# Substitutions in an antibody Fv designed against a protein adenylyltransferase

The target was a protein adenylyltransferase: MIFTIEEITKRTIPIAIKHGVNRLCLFGSYARNEASDDSDLDFIMDDGDVTSLIKYMSFVQDLEDEFKCHVDLVSSCSHNKEFLNKIKKDVVIIYER

The starting Fv, with heavy (HC) and light (LC) chains each numbered sequentially, was: VH: QVQLQESGPGLVKPSETLSLTCTVSGFIVSLNRWHWVRQAPGKGLEWLGVILPSGLAGYNTPFTSRLTISVDTSKNQFSLKLSSVTAADTAVYYCARLKRSGNQHWGQGTLVTVSS VL: EIVLTQSPDFQSVTPKEKVTITCRASQSVGERLHWYQQKPDQSPKLLIKHASTLISGIPSRFSGSGSGTDFTLTINSLEAEDAATYYCQQDRSFPLTFGQGTKLEIK

Modelled complex:
């Protein structure tokens, strides 16, 4: 099943609010409109309240339960400037608190 | 295409540290969570732990005092260190990307024998 | 920790027969129960995700059902290539756990 960016945004926002993330962006094939049935949902976050293994996995599980597909959730704090600049042009902002 | 390959010594002496590396190709190691799973000869699968993109790791309860999982982003690798090994740690060790979309990615497995 | 108990541990089966393997969780995992196949000297292969969703490329003779604590893997017409060990696995709760395995052999 292939979601639209509009669907992803609308369904993700309540989950992002629940988990207290500062900012959440979509990247990867969905953000580029290149997704297939097998595509992961790729998100990058500014962590906010998502500060432990348990909180991280809870956020990922809620996203995976919502969309029934694998979710990559990446922290912007744990990546170098070169990587962040590379994906910057393709990101779609989902949520900022 | 994502590929995973375990590497490290096949023989480790008791009380020493078992050290394995998983080399990732076709994907950036810091973009996903990565797992270690082992299987003792003739036995079932045992989940060891996970490392997150953030660098935080979580371990199965019996291993919390002995197991360290880490990432080397410059080499696109993640690693396992298991200290104070005994014969009970003899197993095939797998690194894996346990995703639910499309194909999962597992290494081929590497046998590590703990023997005097 | 959620313990997964499979039944049976071992079954010798004739081709074209229906095979049923069960997995019972010590507490609810919702639908976060997955089935793997492992052949000798190979890495595990995911067959079914989220209790009942067949993975792309897996033959339609495989199916899964259940939710909560009781789950079933069914092979409707066993093929010789299905001889393997089967594991259930949950990712509802940390730590992740596998069932003890069910070995199927061909008579």
């Amino acid at each position: 099943m292939i979601f639209t960016i509009e669907e992803i945004t609308k369904r993700t926002i309540p989950i992002a609010i629940k988990h207290g993330v500062n900012r959440l962006c979509l990247f990867g094939s969905y953000a580029r409109n290149e997704a297939s049935d097998d595509s992961d949902l790729d998100f990058i976050m500014d962590d906010g309240d998502v500060t432990s293994l348990i909180k991280y996995m809870s956020f990922v599980q809620d996203l995976e339960d919502e969309f029934k597909c694998h979710v990559d959730l990446v922290s912007s704090c744990s990546h170098n400037k070169e990587f962040l600049n590379k994906i910057k042009k393709d990101v779609v902002i989902i949520y900022e608190r | 295409q994502v590929q995973l390959q375990e590497s490290g010594p096949g023989l480790v002496k008791p009380s020493e540290t078992l050290s394995l590396t998983c080399t990732v190709s076709g994907f950036i190691v810091s973009l996903n969570r990565w797992h270690w799973v082992r299987q003792a000869p003739g036995k079932g699968l045992e989940w060891l732990g996970v490392i997150l993109p953030s660098g935080l790791a979580g371990y199965n309860t019996p291993f919390t005092s002995r197991l360290t999982i880490s990432v080397d982003t410059s080499k696109n690798q993640f690693s396992l260190k298991l200290s104070s090994v005994t014969a009970a740690d003899t197993a095939v060790y797998y690194c894996a990307r346990l995703k639910r979309s499309g194909n999962q990615h597992w290494g081929q497995g590497t046998l590590v024998t703990v023997s005097s | 920790e959620i313990v997964l108990t499979q039944s049976p541990d071992f079954q010798s089966v004739t081709p074209k027969e229906k095979v049923t393997i069960t997995c019972r969780a010590s507490q609810s995992v919702g639908e976060r129960l997955h089935w793997y196949q492992q052949k000798p000297d190979q890495s595990p292969k995911l067959l079914i995700k989220h209790a009942s969703t067949l993975i792309s490329g897996i033959p339609s003779r495989f199916s899964g059902s259940g939710s909560g604590t009781d789950f079933t893997l069914t092979i409707n017409s066993l093929e010789a290539e299905d001889a393997a060990t089967y594991y259930c696995q949950q990712d509802r709760s940390f730590p992740l756990t596998f069932g003890q395995g069910t070995k199927l052999e061909i008579k």

All structures and outcomes reflect how a computational model saw the interface, and none was measured in a laboratory.

## HC N32L and HC R33Y

The mutant carrying HC N32L and HC R33Y scored below the starting design. HC N32 had hydrogen-bonded to target H70 and D72, while HC R33 had packed on target M57, formed a salt bridge with E64 and bonded to the V71 backbone. Loss of this polar network was a plausible cause, but the mutant could not be placed reliably on the target.

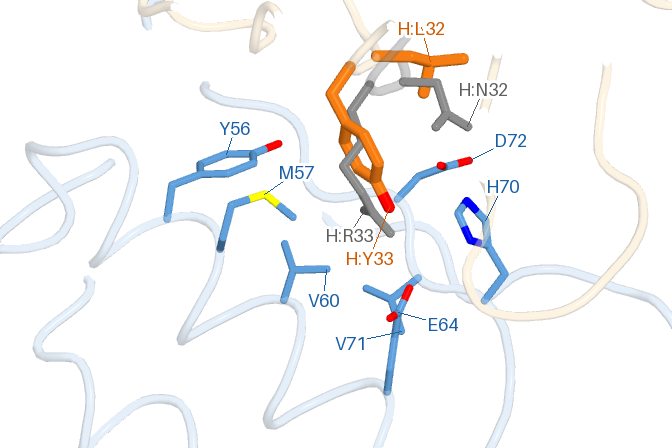
HC R33Y and HC N32L, with old side chains in gray, new ones in orange and target residues, including E64, H70 and D72, in blue. The close-ups each come from a single predicted structure, whose polar contacts are dashed; a bond that most other predictions lack is treated as absent in the text.

## HC L31E and HC G102I

Combining HC L31E with HC G102I weakened predicted binding relative to the starting design. HC L31 had rested against target V74, H79 and F83, whereas HC G102 had only grazed target D38. No dependable pose emerged, although a carboxylate would be expected to suit the leucine's largely nonpolar surroundings poorly.

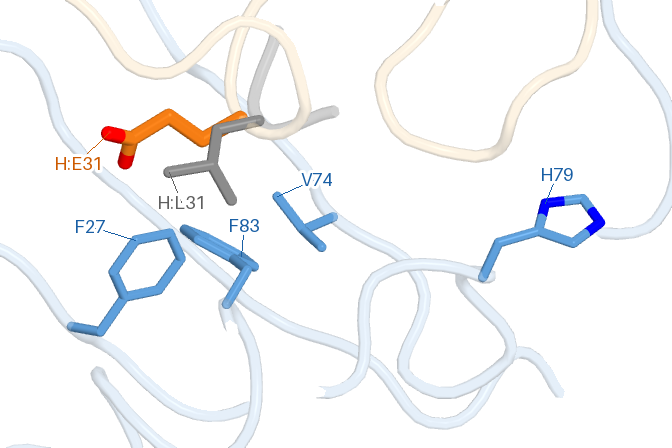
HC L31E beside target F27, V74, H79 and F83.

## HC R97E and HC S101K

With HC R97E and HC S101K, the Fv scored below the starting design. HC R97 had formed salt bridges with target D40 and D72, and HC S101 had bonded to the target H70 backbone. Glutamate facing these aspartates could have replaced attraction with repulsion, but the mutant's placement was too uncertain to show this.

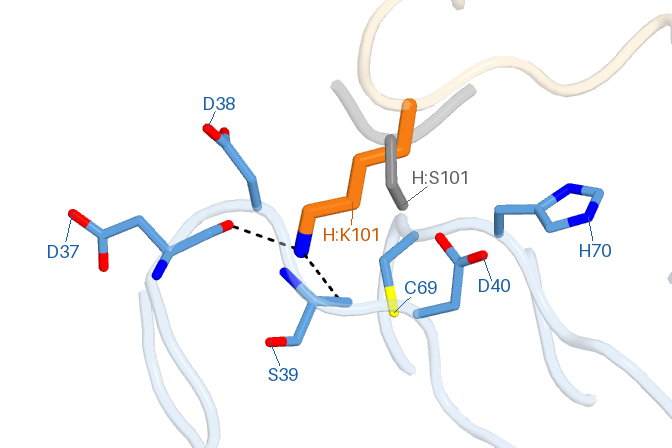
HC S101K near target D38, D40 and H70.

## HC R33M and HC S54T

HC R33M plus HC S54T gave a mutant predicted to bind more weakly than the starting design, and its binding mode was unresolved. HC S54 had made only marginal contact with target S78. Methionine could in principle mimic the packing of HC R33 on target M57, but could neither pair with E64 nor donate a hydrogen bond to V71.

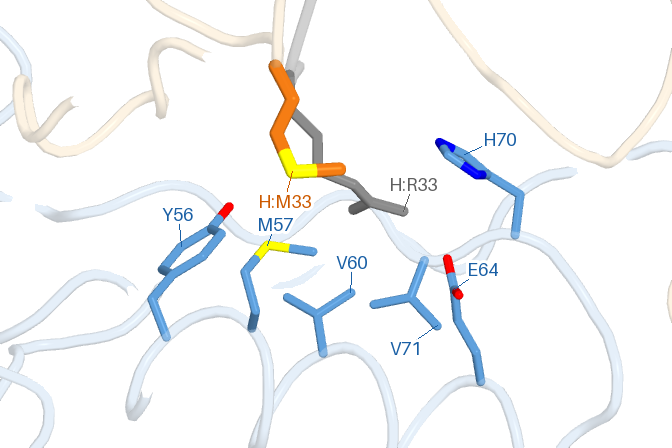
HC R33M among target residues including M57, E64 and V71.

## HC K99A

The single substitution HC K99A scored above the starting design, and this mutant became the working design. Alanine kept the packing on target H70 but gave up the salt bridge to D40. Elsewhere, HC L52 and LC F94 gained packing on target M57, and LC R92 gained a hydrogen bond to target Q61. HC N32 lost its hydrogen bonds, and HC I28 left target F83. The smaller side chain may have let the Fv settle differently, outweighing the lost charge pair.

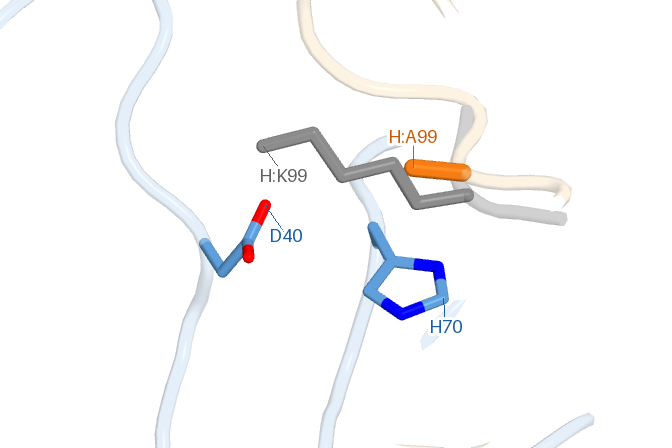
HC K99A with target D40 and H70.

## HC A57L and HC R100I

Adding HC A57L and HC R100I tightened predicted binding, and both were retained. HC R100 had scarcely reached target H70, whereas isoleucine packed against E64, C69 and H70. HC position 57 merely brushed target L53 before and after. LC R32 gained packing on target D65, although LC D91 came close to the like-charged target E64. The contacts pointed to the isoleucine, but its effect was not isolated.

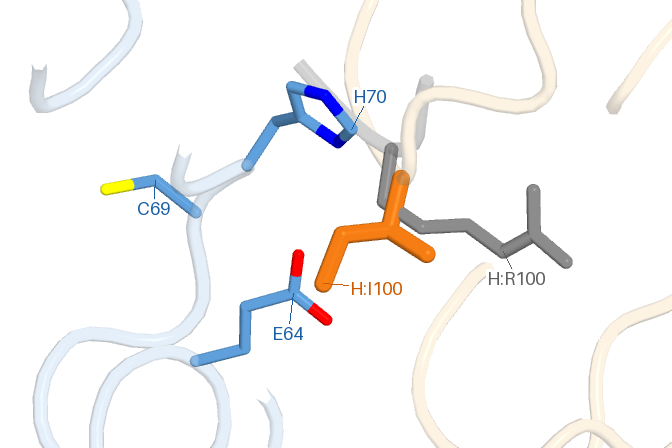
HC R100I with target E64, C69 and H70.

## HC S30G and LC D91T

HC S30G together with LC D91T scored below the working design. Glycine lost the backbone hydrogen bond from HC S30 to target H79. Threonine preserved the LC backbone bond to target Q61 and removed the negative charge near E64. That relief was apparently outweighed, perhaps by a more flexible HC loop or by the loss of LC E31 and LC H50 contacts with target K68.

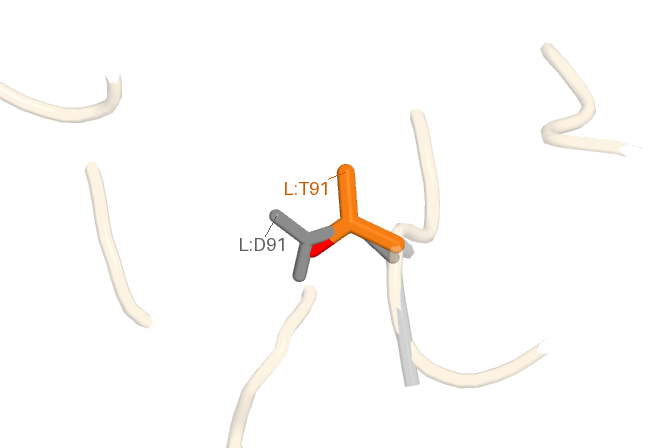
LC D91T, with no target residue near enough to be drawn.

## HC N103G and LC F94Y

Weaker binding was predicted for HC N103G with LC F94Y. The hydrogen bond from HC N103 to the target D38 backbone disappeared, and LC Y94 kept the phenylalanine's contact with target M57 but not with L53. HC I100 also lost its packing on target E64, C69 and H70, so the cost may have extended beyond the substituted positions.

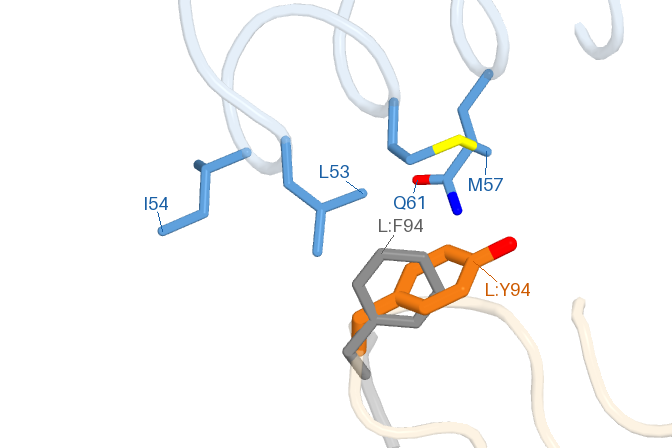
LC F94Y near target L53, I54, M57 and Q61.

## HC L52I and LC F94L

The mutant with HC L52I and LC F94L scored above the working design and replaced it. HC I52 still packed on target L53 and Y56, and LC L94 on target L53, but each position lost contact with M57. HC I100 and LC R32 also lost some packing. These aliphatic shapes may have fitted better around target L53, though the contacts alone did not explain the gain.

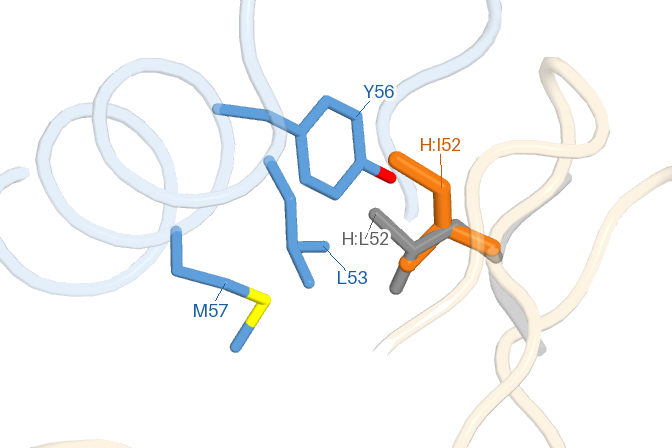
HC L52I with target L53, Y56 and M57.

## HC N32H and LC T53E

An Fv bearing HC N32H and LC T53E was predicted to bind more tightly, and both substitutions were carried forward. HC N32 had by then only skimmed target D72, whereas histidine hydrogen-bonded to it and packed against it. LC T53 had lacked a stable contact, and glutamate just reached target K68. A ring able to donate a hydrogen bond suits an aspartate, and an acid complements a lysine, so either could have helped.

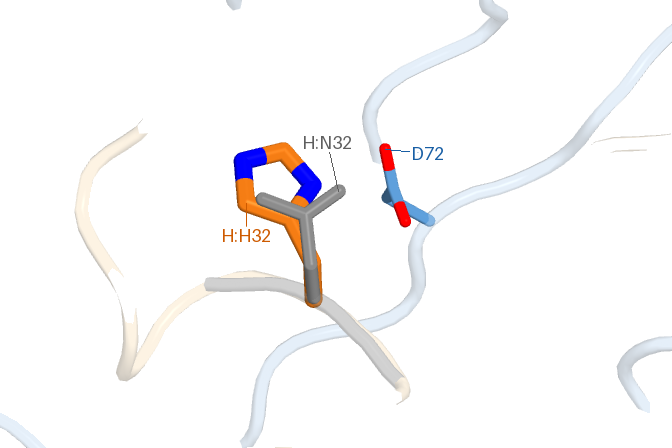
HC N32H beside target D72.

## HC R33S and LC R32Q

Together, HC R33S and LC R32Q scored far below the working design. HC R33 had engaged target M57, E64, H70 and V71, while LC R32 had lain against target Q61 and formed salt bridges with E64 and D65. The mutant had no well-defined pose. Stripping positive charge from opposite this acidic helix probably removed a major anchor.

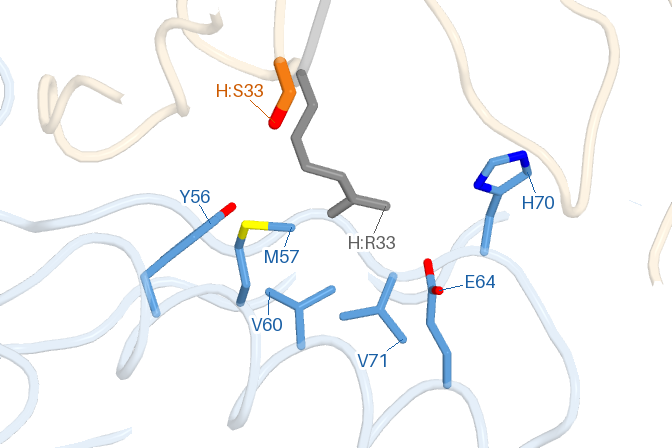
HC R33S near target M57, E64, H70 and V71.

## HC R33N and LC E53D

Predicted binding weakened with HC R33N and LC E53D. Asparagine hydrogen-bonded to target Y56 but reproduced none of the arginine's contacts, including the E64 salt bridge. The shorter LC D53 lost the glancing contact with target K68, and LC E31 lost its salt bridge to that lysine. Asparagine seemed to lack both the reach and the charge suited to HC position 33.

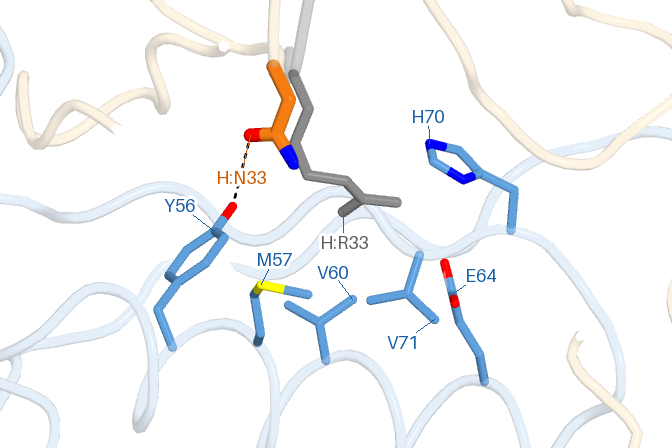
HC R33N with target residues including Y56, M57 and E64.

## HC L56F

HC L56F scored about level with the working design and was not adopted. Leucine had packed on target S52 and L53, and phenylalanine extended this to T51 and Y56. However, HC R33 lost contact with target M57 and its bond to H70, and HC I28 came away from target F83. The broader local packing may have been offset by these losses.

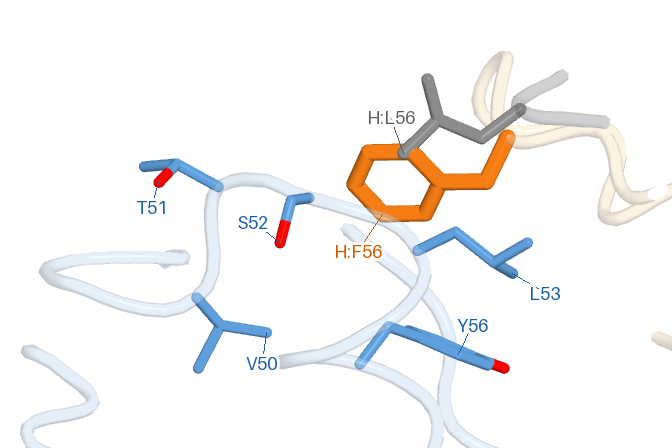
HC L56F beside target T51, S52, L53 and Y56.

## HC S101K

On its own, HC S101K was predicted to make the Fv bind far more weakly. Serine had lain at the fringe of target D38 and D40, whereas lysine bonded to the D38 backbone and formed a salt bridge with D40. HC R33 lost its bond to target H70 and HC L56 its packing on target L53, but the contacts did not account for so large a decline. As at HC position 99, a lysine paired with target D40 fared worse than a small residue.

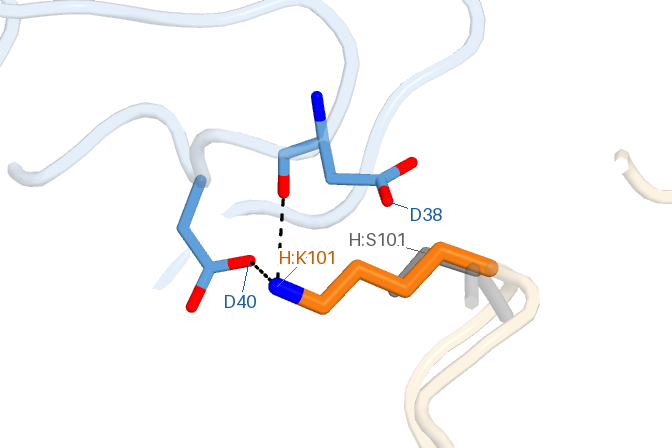
HC S101K with target D38 and D40.

## LC R32Y and LC L94Y

The pairing of LC R32Y and LC L94Y scored far below the working design. LC Y32 packed on target Q61 and D65 and hydrogen-bonded to D65, but the salt bridges to E64 and D65 were gone. LC Y94 contacted target M57 in place of L53, which also lost HC L56. Reduced charge pairing and poorer coverage of target L53 were both plausible contributors.

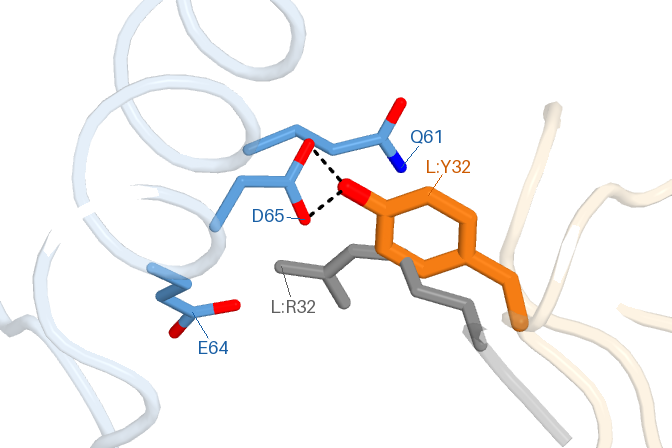
LC R32Y with target Q61, E64 and D65.

## HC S30R and LC R32S

Much weaker binding was predicted when HC S30R accompanied LC R32S. HC R30 turned a faint contact with target H79 into packing and a hydrogen bond. LC S32 hydrogen-bonded to target Q61 and D65 but could not maintain the salt bridges, and the backbones of LC D91 and LC R92 released target Q61. Neutral hydrogen bonds again appeared a poor replacement for the LC arginine.

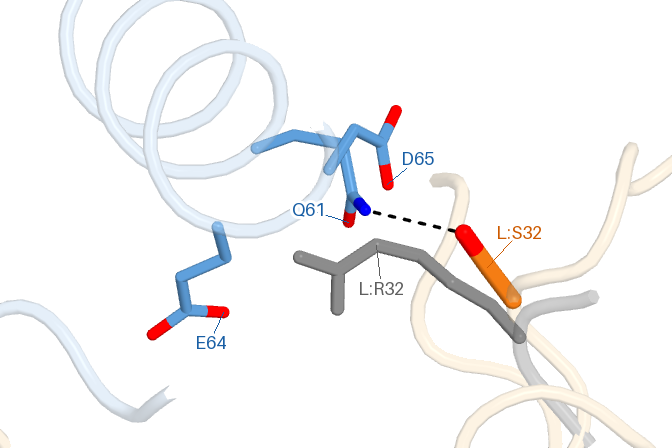
LC R32S near target Q61, E64 and D65.

## HC N103K

HC N103K left predicted binding essentially unchanged, so the working design was kept. Asparagine had by then only slight contact with target D38 and D40. Lysine packed on D38 without forming a salt bridge, while HC R33 lost its bond to target H70. Extra positive charge near this acidic loop brought no evident benefit.

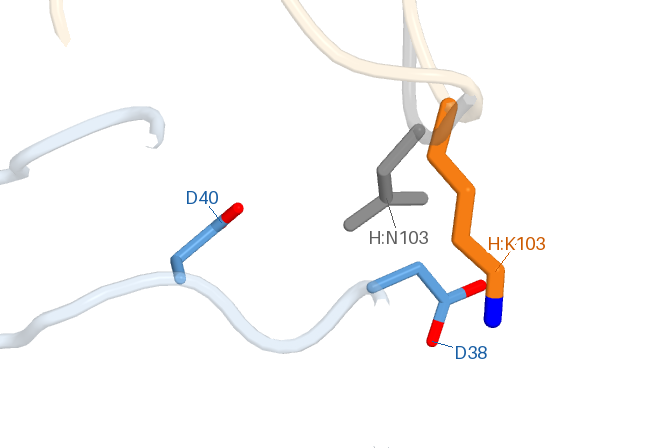
HC N103K beside target D38 and D40.

## HC L31W and HC G102Y

The HC L31W and HC G102Y mutant scored below the working design. Tryptophan retained target V74 and F83 and reached F27 and I87, but lost H79. Tyrosine packed on target D38, which also gained a salt bridge from LC K49. The added contacts left the decline unexplained, although the bulky rings may have been harder to accommodate.

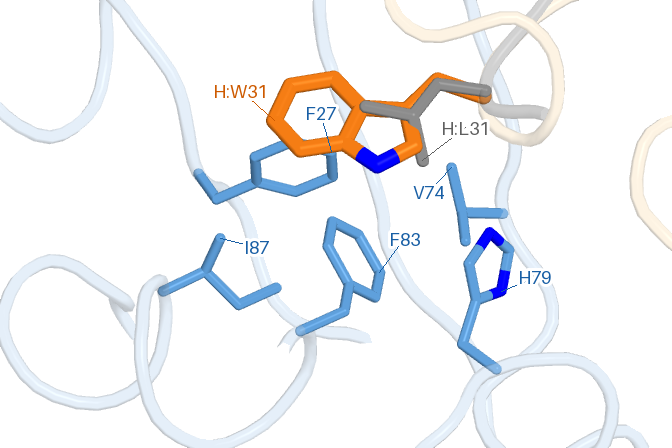
HC L31W among target F27, V74, H79, F83 and I87.

## The resulting design and the target's preferences

The best design carried HC N32H, L52I, A57L, K99A and R100I with LC T53E and F94L. It scored far above the starting design, and its interface was modelled with confidence.

Its sequence was: VH: QVQLQESGPGLVKPSETLSLTCTVSGFIVSLHRWHWVRQAPGKGLEWLGVIIPSGLLGYNTPFTSRLTISVDTSKNQFSLKLSSVTAADTAVYYCARLAISGNQHWGQGTLVTVSS VL: EIVLTQSPDFQSVTPKEKVTITCRASQSVGERLHWYQQKPDQSPKLLIKHASELISGIPSRFSGSGSGTDFTLTINSLEAEDAATYYCQQDRSLPLTFGQGTKLEIK

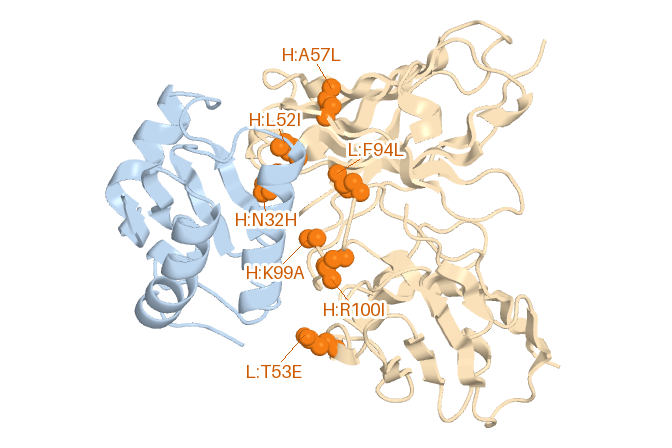
The whole final complex, with the target in pale blue, the Fv in pale orange and side chains that differ from the start as orange spheres.

The predictions favored arginines opposite the target's acidic residues: HC R33 at target E64, LC R32 at target E64 and D65, and HC R97 at target D40 and D72. Every mutant lacking one of them scored lower, although each carried a second substitution. Around these anchors, the favored design placed HC H32 as a hydrogen-bond partner for target D72, the acidic LC E31 against target K68, and the backbones of LC D91 and LC R92 against target Q61.

On nonpolar surfaces, the predictions favored medium-sized aliphatic side chains. HC L31 covered target V74 and F83, with HC I28 also on F83, while HC I52, HC L56 and LC L94 surrounded target L53. Small residues were preferred at HC positions 99 and 101, where single substitutions showed that lysine was best avoided despite its salt bridge to target D40. The predictions also argued, less directly, against acids at HC positions 31 and 97 and against neutral replacements for HC R33 or LC R32, and they gave no reason to swap the aliphatic residues for larger aromatic ones.